The target is a baseplate J/gp47 family protein from Chlorogloeopsis fritschii: MDCDAAYLNRRRIVGTRVIVAAPVYVEVSVRAKVQSYPGKNISQVQQQIIQSLNQFFHPLFGGSDGKGWVFGRDVYRSEVLQVIDETPGSDRVLSLELLADGKPQCGNICLGSLGLVAAGQHDITVV

The starting design is a 70-residue minibinder: DRELTVLLVPQRPNRLIFLIRDERGGALRVTGTRYPDGSFDVEAVELEPSTIEVTPELMRTIFDLADEMQ

Folding the sequences together gives this model.
Amino acid sequence: MDCDAAYLNRRRIVGTRVIVAAPVYVEVSVRAKVQSYPGKNISQVQQQIIQSLNQFFHPLFGGSDGKGWVFGRDVYRSEVLQVIDETPGSDRVLSLELLADGKPQCGNICLGSLGLVAAGQHDITVV
Amino acid sequence: DRELTVLLVPQRPNRLIFLIRDERGGALRVTGTRYPDGSFDVEAVELEPSTIEVTPELMRTIFDLADEMQ
Repeated sequence: MDCDAAYLNRRRIVGTRVIVAAPVYVEVSVRAKVQSYPGKNISQVQQQIIQSLNQFFHPLFGGSDGKGWVFGRDVYRSEVLQVIDETPGSDRVLSLELLADGKPQCGNICLGSLGLVAAGQHDITVV
Repeated sequence: DRELTVLLVPQRPNRLIFLIRDERGGALRVTGTRYPDGSFDVEAVELEPSTIEVTPELMRTIFDLADEMQ
């Protein structure tokens, strides 16, 4: 039984500085115009997009794989486009603007080193 | 010396999530429940592309932080 080797390896990390802090939440809002597929209920597609965005921006269970966000990780415009494009009923995104704490961004959202995403209020127009 | 940043995310009165990141971009999430007797039961340890080694010293730090919430 090799318990002694595993125990010794676990004790060899020394000299690590640990910084403890509270997260600084950044509310991410999406303003977008989206074309739906023909025959789709526009209000249903709108609500489905909002749900997809709220799930994506969930700090602990969101992200592309549903495993949550790493703090200090930027939000990429291309990821948001993909979330909308993959929402049932969404054909394509006609325009997209990201807002960080209500401030429009022309590109990706850069979070600070302690930043963690949270879902803001989204403004989605489906046509 | 290595540097770890630990964010403590209380999710419910007795449920804690520790988000941990090192200077090289490694990420670790530790989820657990703190009980009234001061014990902390680890329910999940999740690694994303990680240079963070889960050591007894790190886990002691997490248990100490959980206890300090009282």

The site is built around an exposed strand edge. The binder's first strand pairs with it through backbone hydrogen bonds to target Arg17, Ile19 and Ala21. Side chains from the binder's sheet meet a hydrophobic patch that includes target Leu60, Val70, Phe71 and Leu116, while its helix touches target Val20.

All structures and outcomes here come from computation, with nothing measured in a lab. In each round, a script mutates the incumbent, the best design so far, and the variant is compared with it.

Round 1. What does V6E + P56R do? Binder Val6, in the first strand, makes backbone hydrogen bonds with target Ile19 and Ala21. Pro56, in the binder's helix, has no lasting target contact.

Prediction: The variant ranks far lower, and the starting design stays. No reliable bound arrangement emerges, so new contacts cannot be read. A charge in the middle of the pairing strand, near hydrophobic target surface, is a plausible cause, though the mutations are not separated.

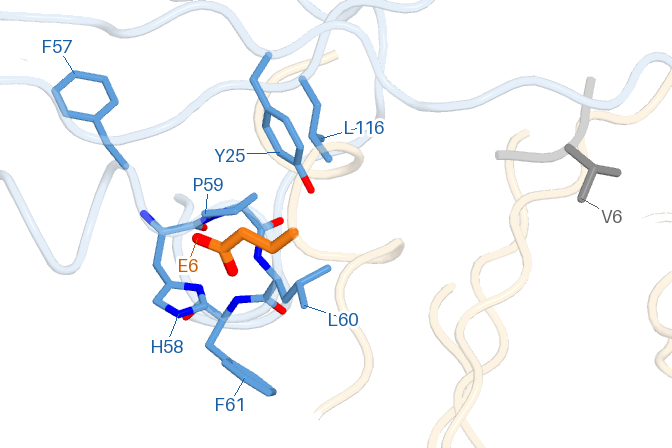
V6E overlaid on the earlier pose near target Tyr25, Leu60 and Leu116, with the old side chain gray, the new one orange and target residues blue. Throughout, dashed lines are the polar contacts of just the one model drawn; some don't hold up in repeat predictions, and the text doesn't count them.

Round 2. How does E3D + L7I fare? Both sit in the binder's first strand. Glu3 forms a salt bridge with target Arg17 and touches Ile19, while binder Leu7 rests against target Ala21, Pro23 and Phe71.

Prediction: Binding is predicted to weaken sharply, and the binder can no longer be placed with confidence. Aspartate has a shorter reach than glutamate, and isoleucine branches closer to the backbone than leucine, so either seemingly conservative swap could spoil the fit.

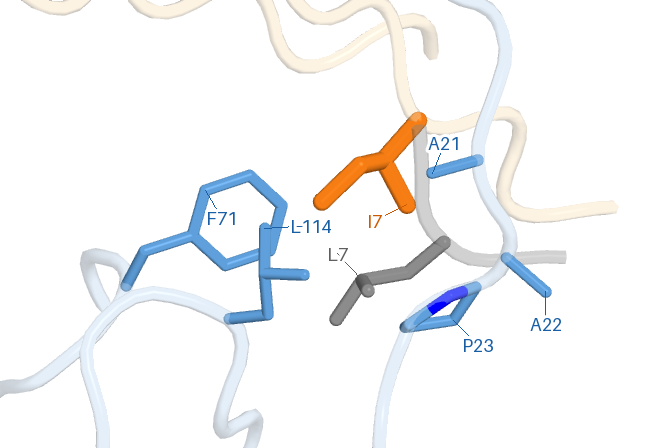
L7I beside target Ala21, Pro23, Phe71 and Leu114.

Round 3. What about E53F + P56W? Binder Glu53 lies in a loop and Pro56 in the helix, and neither touches the target consistently.

Prediction: This pair ranks far higher and becomes the incumbent. Neither aromatic side chain makes steady contact, but binder Val6, Arg29 and Val45 gain packing with target Val20, Phe61 and Lys67, respectively. The benefit may be indirect, through how the binder folds or sits, and cannot be assigned to either mutation alone.

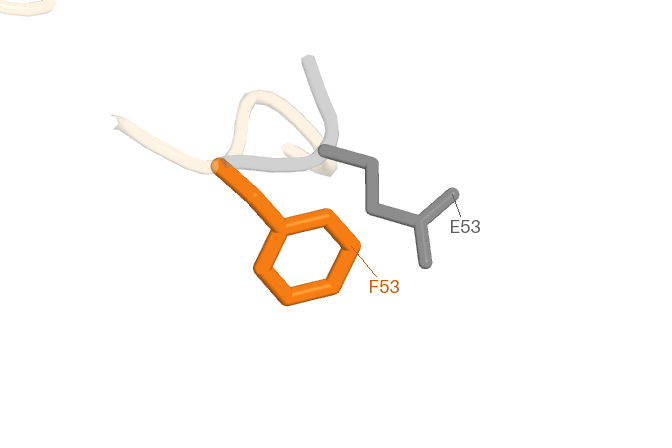
E53F, with the old binder overlaid on the new pose and no target residue close enough to draw.

Round 4. Does E3K + L58I change anything? Binder Glu3 pairs with target Arg17 and touches Ile19. Leu58, in the binder's helix, leans on target Ile13.

Prediction: The ranking is about the same, and the incumbent stays. Lys3 still touches target Ile19 but puts a positive charge beside Arg17, and binder Ile58 meets target Thr16. The salt bridge appears dispensable, which casts suspicion on L7I in round 2.

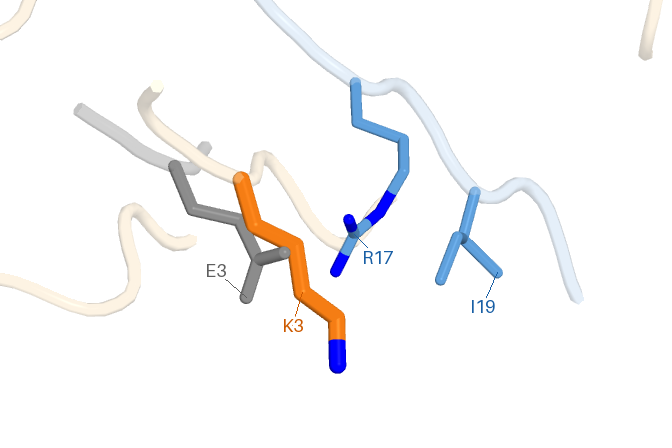
E3K next to target Arg17 and Ile19.

Round 5. What happens with D1L? The binder's first residue, Asp1, forms a salt bridge with target Arg12 and lies against Gly15.

Prediction: The mutation is predicted to be harmless, but brings no gain and is not kept. Leu1 touches target Gly15, Thr16 and Arg17. The added packing may offset the lost salt bridge, or this end of the chain may simply matter little.

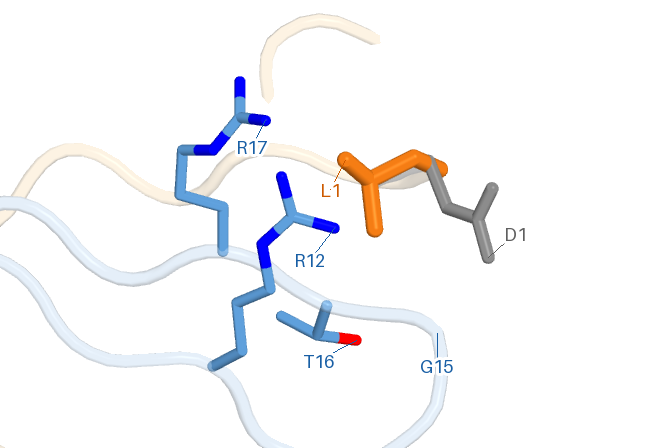
D1L among target Arg12, Gly15, Thr16 and Arg17.

Round 6. How does the binder's second strand take I20V + R21Y? Ile20 only grazes target Phe71. Binder Arg21 lies across target Val70 and Phe71 and hydrogen bonds to the latter's backbone.

Prediction: The pair is predicted to be very harmful. Val20 has no lasting contact, and Tyr21 retains only the packing with target Phe71. Arginine offers a long, flexible stem tipped with hydrogen bond donors, a combination tyrosine probably cannot replace here, though I20V may contribute too.

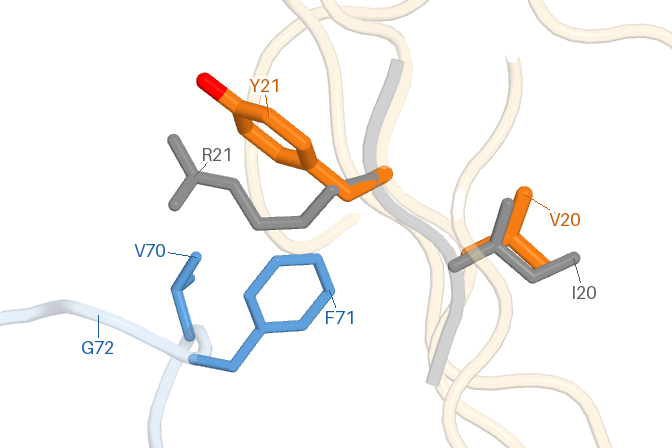
I20V + R21Y near target Val70, Phe71 and Gly72.

Round 7. Where does T5I + E48R land? Thr5, in the binder's first strand, touches target Phe71, and Glu48, in its fourth, touches target Val70.

Prediction: It ranks higher, and both mutations carry forward. Each position keeps its partner, although Arg48 now sits near the like charge of target Arg73. In the helix, Thr61 gains contact with target Ile13, and Leu65 gains packing and a backbone hydrogen bond with target Asn9. Isoleucine plausibly suits an aromatic neighbor better than polar threonine does, but its effect is not isolated.

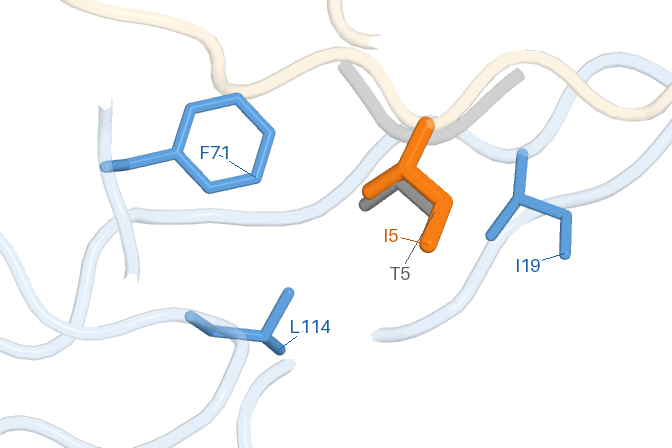
T5I with target Ile19, Phe71 and Leu114.

Round 8. What comes of L8I + E46G? Binder Leu8 pairs its backbone with target Ala21, while Glu46, in the binder's fourth strand, just brushes target Lys67.

Prediction: The variant roughly ties, leaving the incumbent in place. Ile8 keeps the pairing and adds contact with target Val20, Gly46 remains marginal, and binder Leu65 loses its hydrogen bond to target Asn9. Position 8 seems able to accept another hydrophobic side chain of similar size.

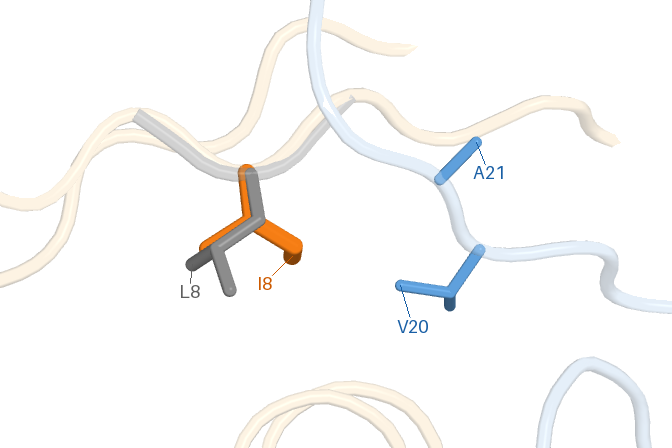
L8I alongside target Val20 and Ala21.

Round 9. What is the effect of T61D? Thr61, in the binder's helix, nestles against target Arg11, Ile13 and Val18.

Prediction: The design ranks lower. Asp61 gains a salt bridge with target Arg11 but loses Ile13 and Val18, and binder Asp1 loses its salt bridge with target Arg12. A new charge pair apparently does not repay the cost of putting a carboxylate in a partly hydrophobic spot.

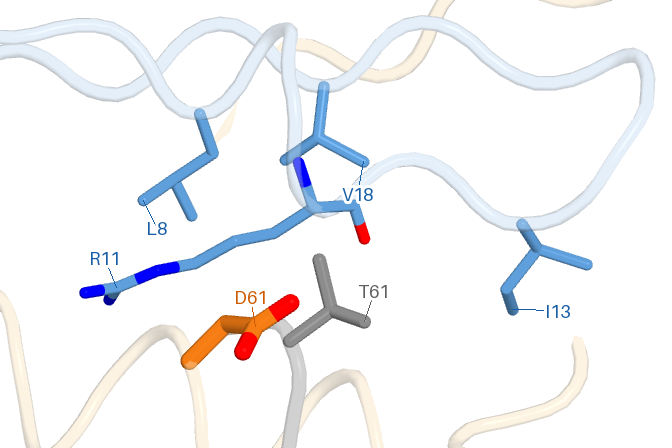
T61D near target Arg11, Ile13 and Val18.

Round 10. How does A27E + D64H compare? Ala27, in the binder's third strand, touches target Val70. Asp64, in its helix, scarcely reaches target Arg11.

Prediction: It ranks far lower. Both new residues add contacts: Glu27 packs against target Phe71 and bonds to its backbone, and binder His64 hydrogen bonds to target Arg11. However, binder Leu19 and Arg29 lose their packing with target Leu60, as does binder Arg21 with target Val70. A larger residue at 27 may be prying its neighbors off the patch.

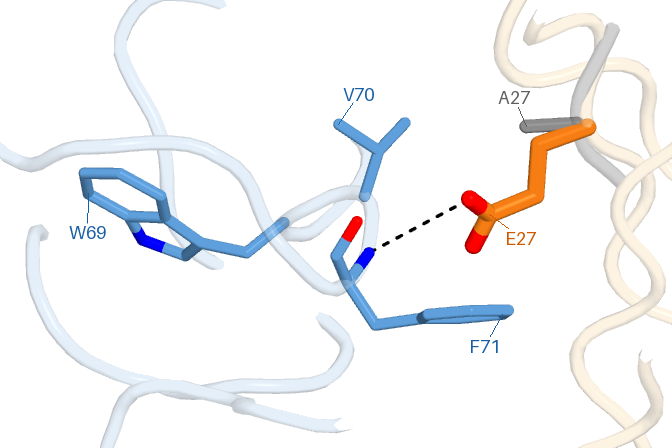
A27E beside target Trp69, Val70 and Phe71.

Round 11. What does R2K + L7A bring? Binder Arg2 makes backbone hydrogen bonds with target Gly15 and Arg17. Binder Leu7 sits among target Ala21, Pro23, Phe71 and Leu114.

Prediction: The pair is predicted to weaken binding greatly. Lys2 keeps the backbone bonds, but Ala7 no longer reaches target Ala21 or Leu114, and binder Leu19 slips off target Leu60. An underfilled pocket at position 7 is the likelier explanation. With round 2, this suggests that both size and shape matter there.

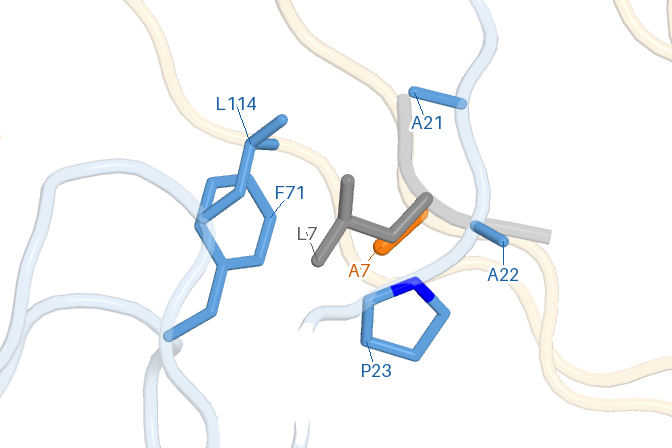
L7A among target Ala21, Pro23, Phe71 and Leu114.

Round 12. Does V42E matter? Val42, in the binder's fourth strand, makes no consistent contact with the target.

Prediction: The ranking hardly moves, and the mutation is not adopted. Glu42 also stays clear of the target, which probably explains why a charge is tolerated. Elsewhere, some contacts form and others break.

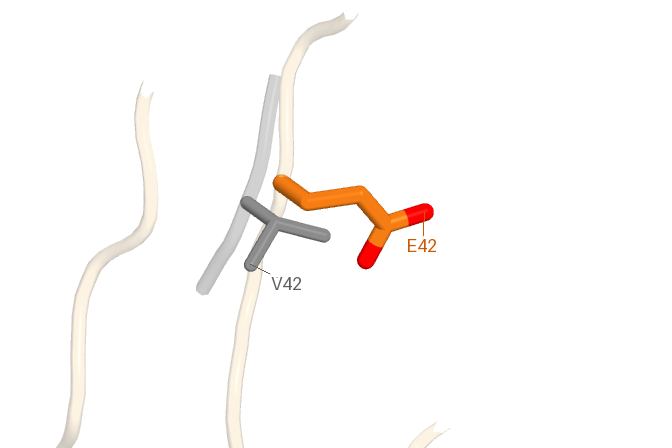
V42E, with no target residue near enough to show.

Round 13. And F18M? Phe18, in the binder's second strand, has no lasting target contact either.

Prediction: This one is predicted to be helpful, and it joins the incumbent. Met18 stays off the interface. Binder Leu8 and Val45 gain packing with target Val20 and Lys67, respectively, while binder Met69 loses target Ala22. An adjustment within the binder is possible, but the contacts give no clear explanation.

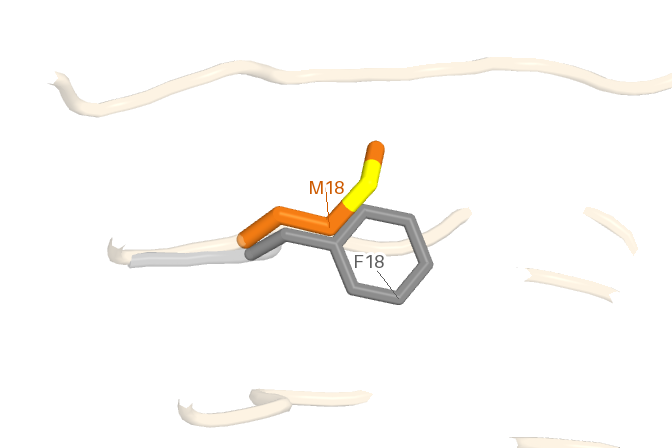
F18M, with no target residue within drawing distance.

Round 14. What follows from R2Q + R48E? Besides its backbone bonds, binder Arg2 touches target Thr16. Binder Arg48 rests on target Val70, close to Arg73.

Prediction: The result is essentially level, so the incumbent holds. Gln2 keeps the backbone bonds but loses target Thr16, and binder Glu48 only skims target Val70. Restoring glutamate at 48 with no evident cost hints that T5I mattered more in round 7, although R2Q clouds the comparison.

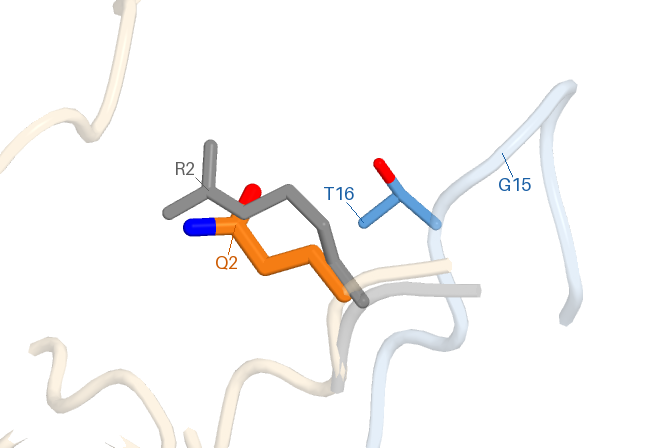
R2Q next to target Gly15 and Thr16.

Round 15. How does A27K do on its own? The methyl group of binder Ala27 sits against target Val70.

Prediction: The variant ranks far lower. Lys27 still touches that valine, but binder Arg21 no longer does, and binder Val9 and Arg29 lose packing with target Leu60. Opposite charges at 27 have now accompanied similar losses, suggesting that a long, charged side chain fits poorly whatever its sign.

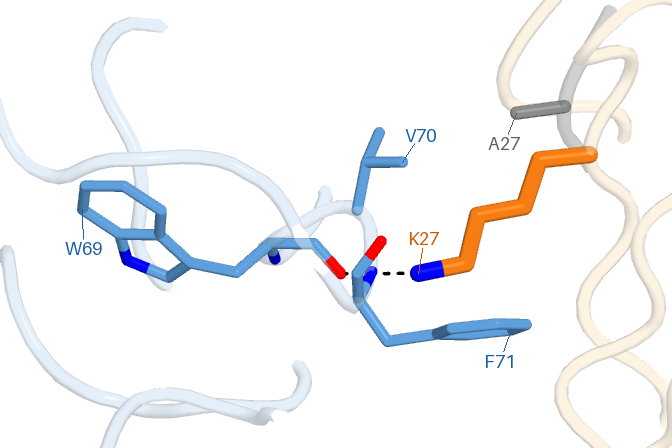
A27K beside target Trp69, Val70 and Phe71.

Round 16. What about R2M + L8E? Both positions pair with the target through their backbones. Binder Arg2 also touches target Thr16, and binder Leu8 touches target Val20.

Prediction: These mutations are predicted to be very harmful, leaving no dependable model of the complex. Since position 2 has accepted glutamine and position 8 isoleucine, the likelier problem is a charge against target Val20, though R2M cannot be cleared.

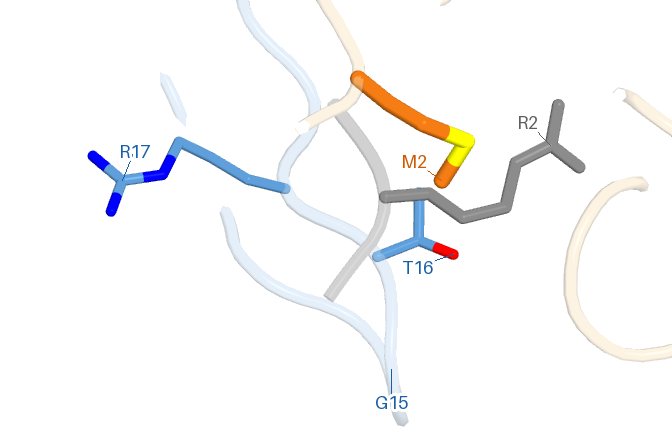
R2M overlaid on the earlier pose, near target Gly15, Thr16 and Arg17.

Round 17. Where does L4F + L58A rank? Binder Leu4 touches target Thr16 and pairs with the backbone of Arg17 and Ile19. Binder Leu58 lightly contacts target Ile13 and Val18.

Prediction: Far lower than the incumbent. Phe4 keeps the same contacts, Ala58 loses touch with the target, and binder Val9 and Leu19 come off target Leu60. New polar bonds from binder Arg48 to target Asp65 and Gly68 do not compensate. Changing these side chain volumes may shift how strand and helix fit together.

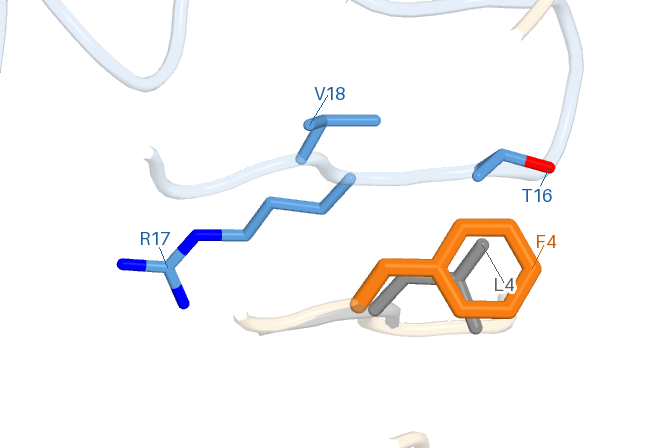
L4F with target Thr16, Arg17 and Val18.

Round 18. What does E3P + L65P do? Binder Glu3 contacts target Arg17 and Ile19, forming a salt bridge with the arginine. Leu65, in the binder's helix, lies against target Asn9, Arg10, Arg11, Val18 and Val20.

Prediction: Binding is predicted to weaken severely. Pro3 keeps the packing without the salt bridge, Pro65 has no steady contact, and binder Arg2 loses its backbone bond to target Gly15. Proline lacks a backbone hydrogen bond donor and distorts both helices and strands, so either mutation could contribute.

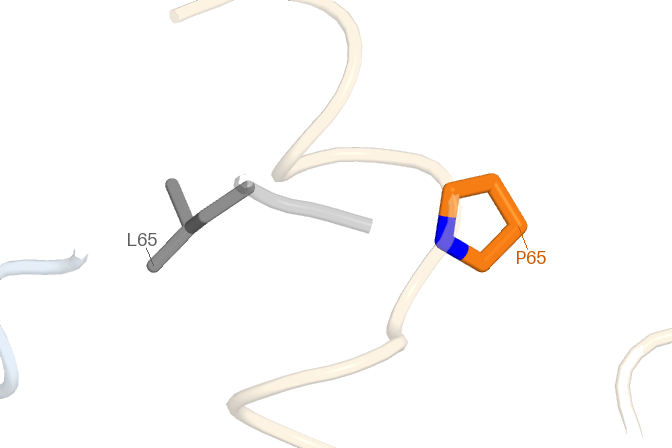
L65P, with the old binder overlaid on the new pose and no target residue close enough to draw.

The best design is the incumbent from round 13, carrying T5I + F18M + E48R + E53F + P56W. It ranks far higher than the start, and its interface is predicted with confidence.

Its sequence is: DRELIVLLVPQRPNRLIMLIRDERGGALRVTGTRYPDGSFDVEAVELRPSTIFVTWELMRTIFDLADEMQ

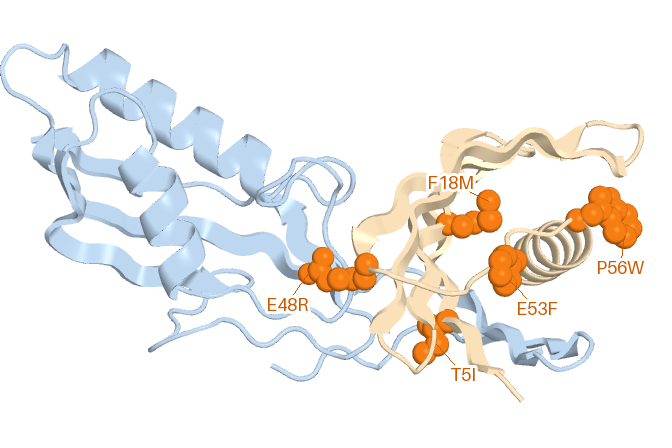
The final complex, with the target pale blue, the binder pale orange and side chains that differ from the start as orange spheres.

The predictions favor a binder that extends the target's sheet, with backbone bonds from positions 2, 4, 6 and 8 to the target stretch from Gly15 to Ala21. Positions 5 to 8 are best kept hydrophobic, notably with leucine at 7 against target Pro23 and Phe71.

Over the hydrophobic patch, the favored design keeps binder Val9, Ile17, Leu19 and Arg29 on target Leu60, where lost packing repeatedly accompanies large drops. It also has arginine at 21 to bond with the backbone of target Phe71, and a small alanine at 27. In the helix, uncharged Thr61 and hydrophobic Leu65 cover the surface around target Val18. Away from the interface, methionine at 18 and the aromatic pair at 53 and 56 appear to help indirectly.

The predictions argue against long, charged side chains at 27 and aspartate at 61. Less directly, paired mutations warn against charges at 6 or 8, a smaller or differently branched residue at 7, resizing 4 and 58 together, and proline in the pairing strand or at 65. Salt bridges at positions 1 and 3 look negotiable, and new polar contacts are not favored when they cost hydrophobic packing.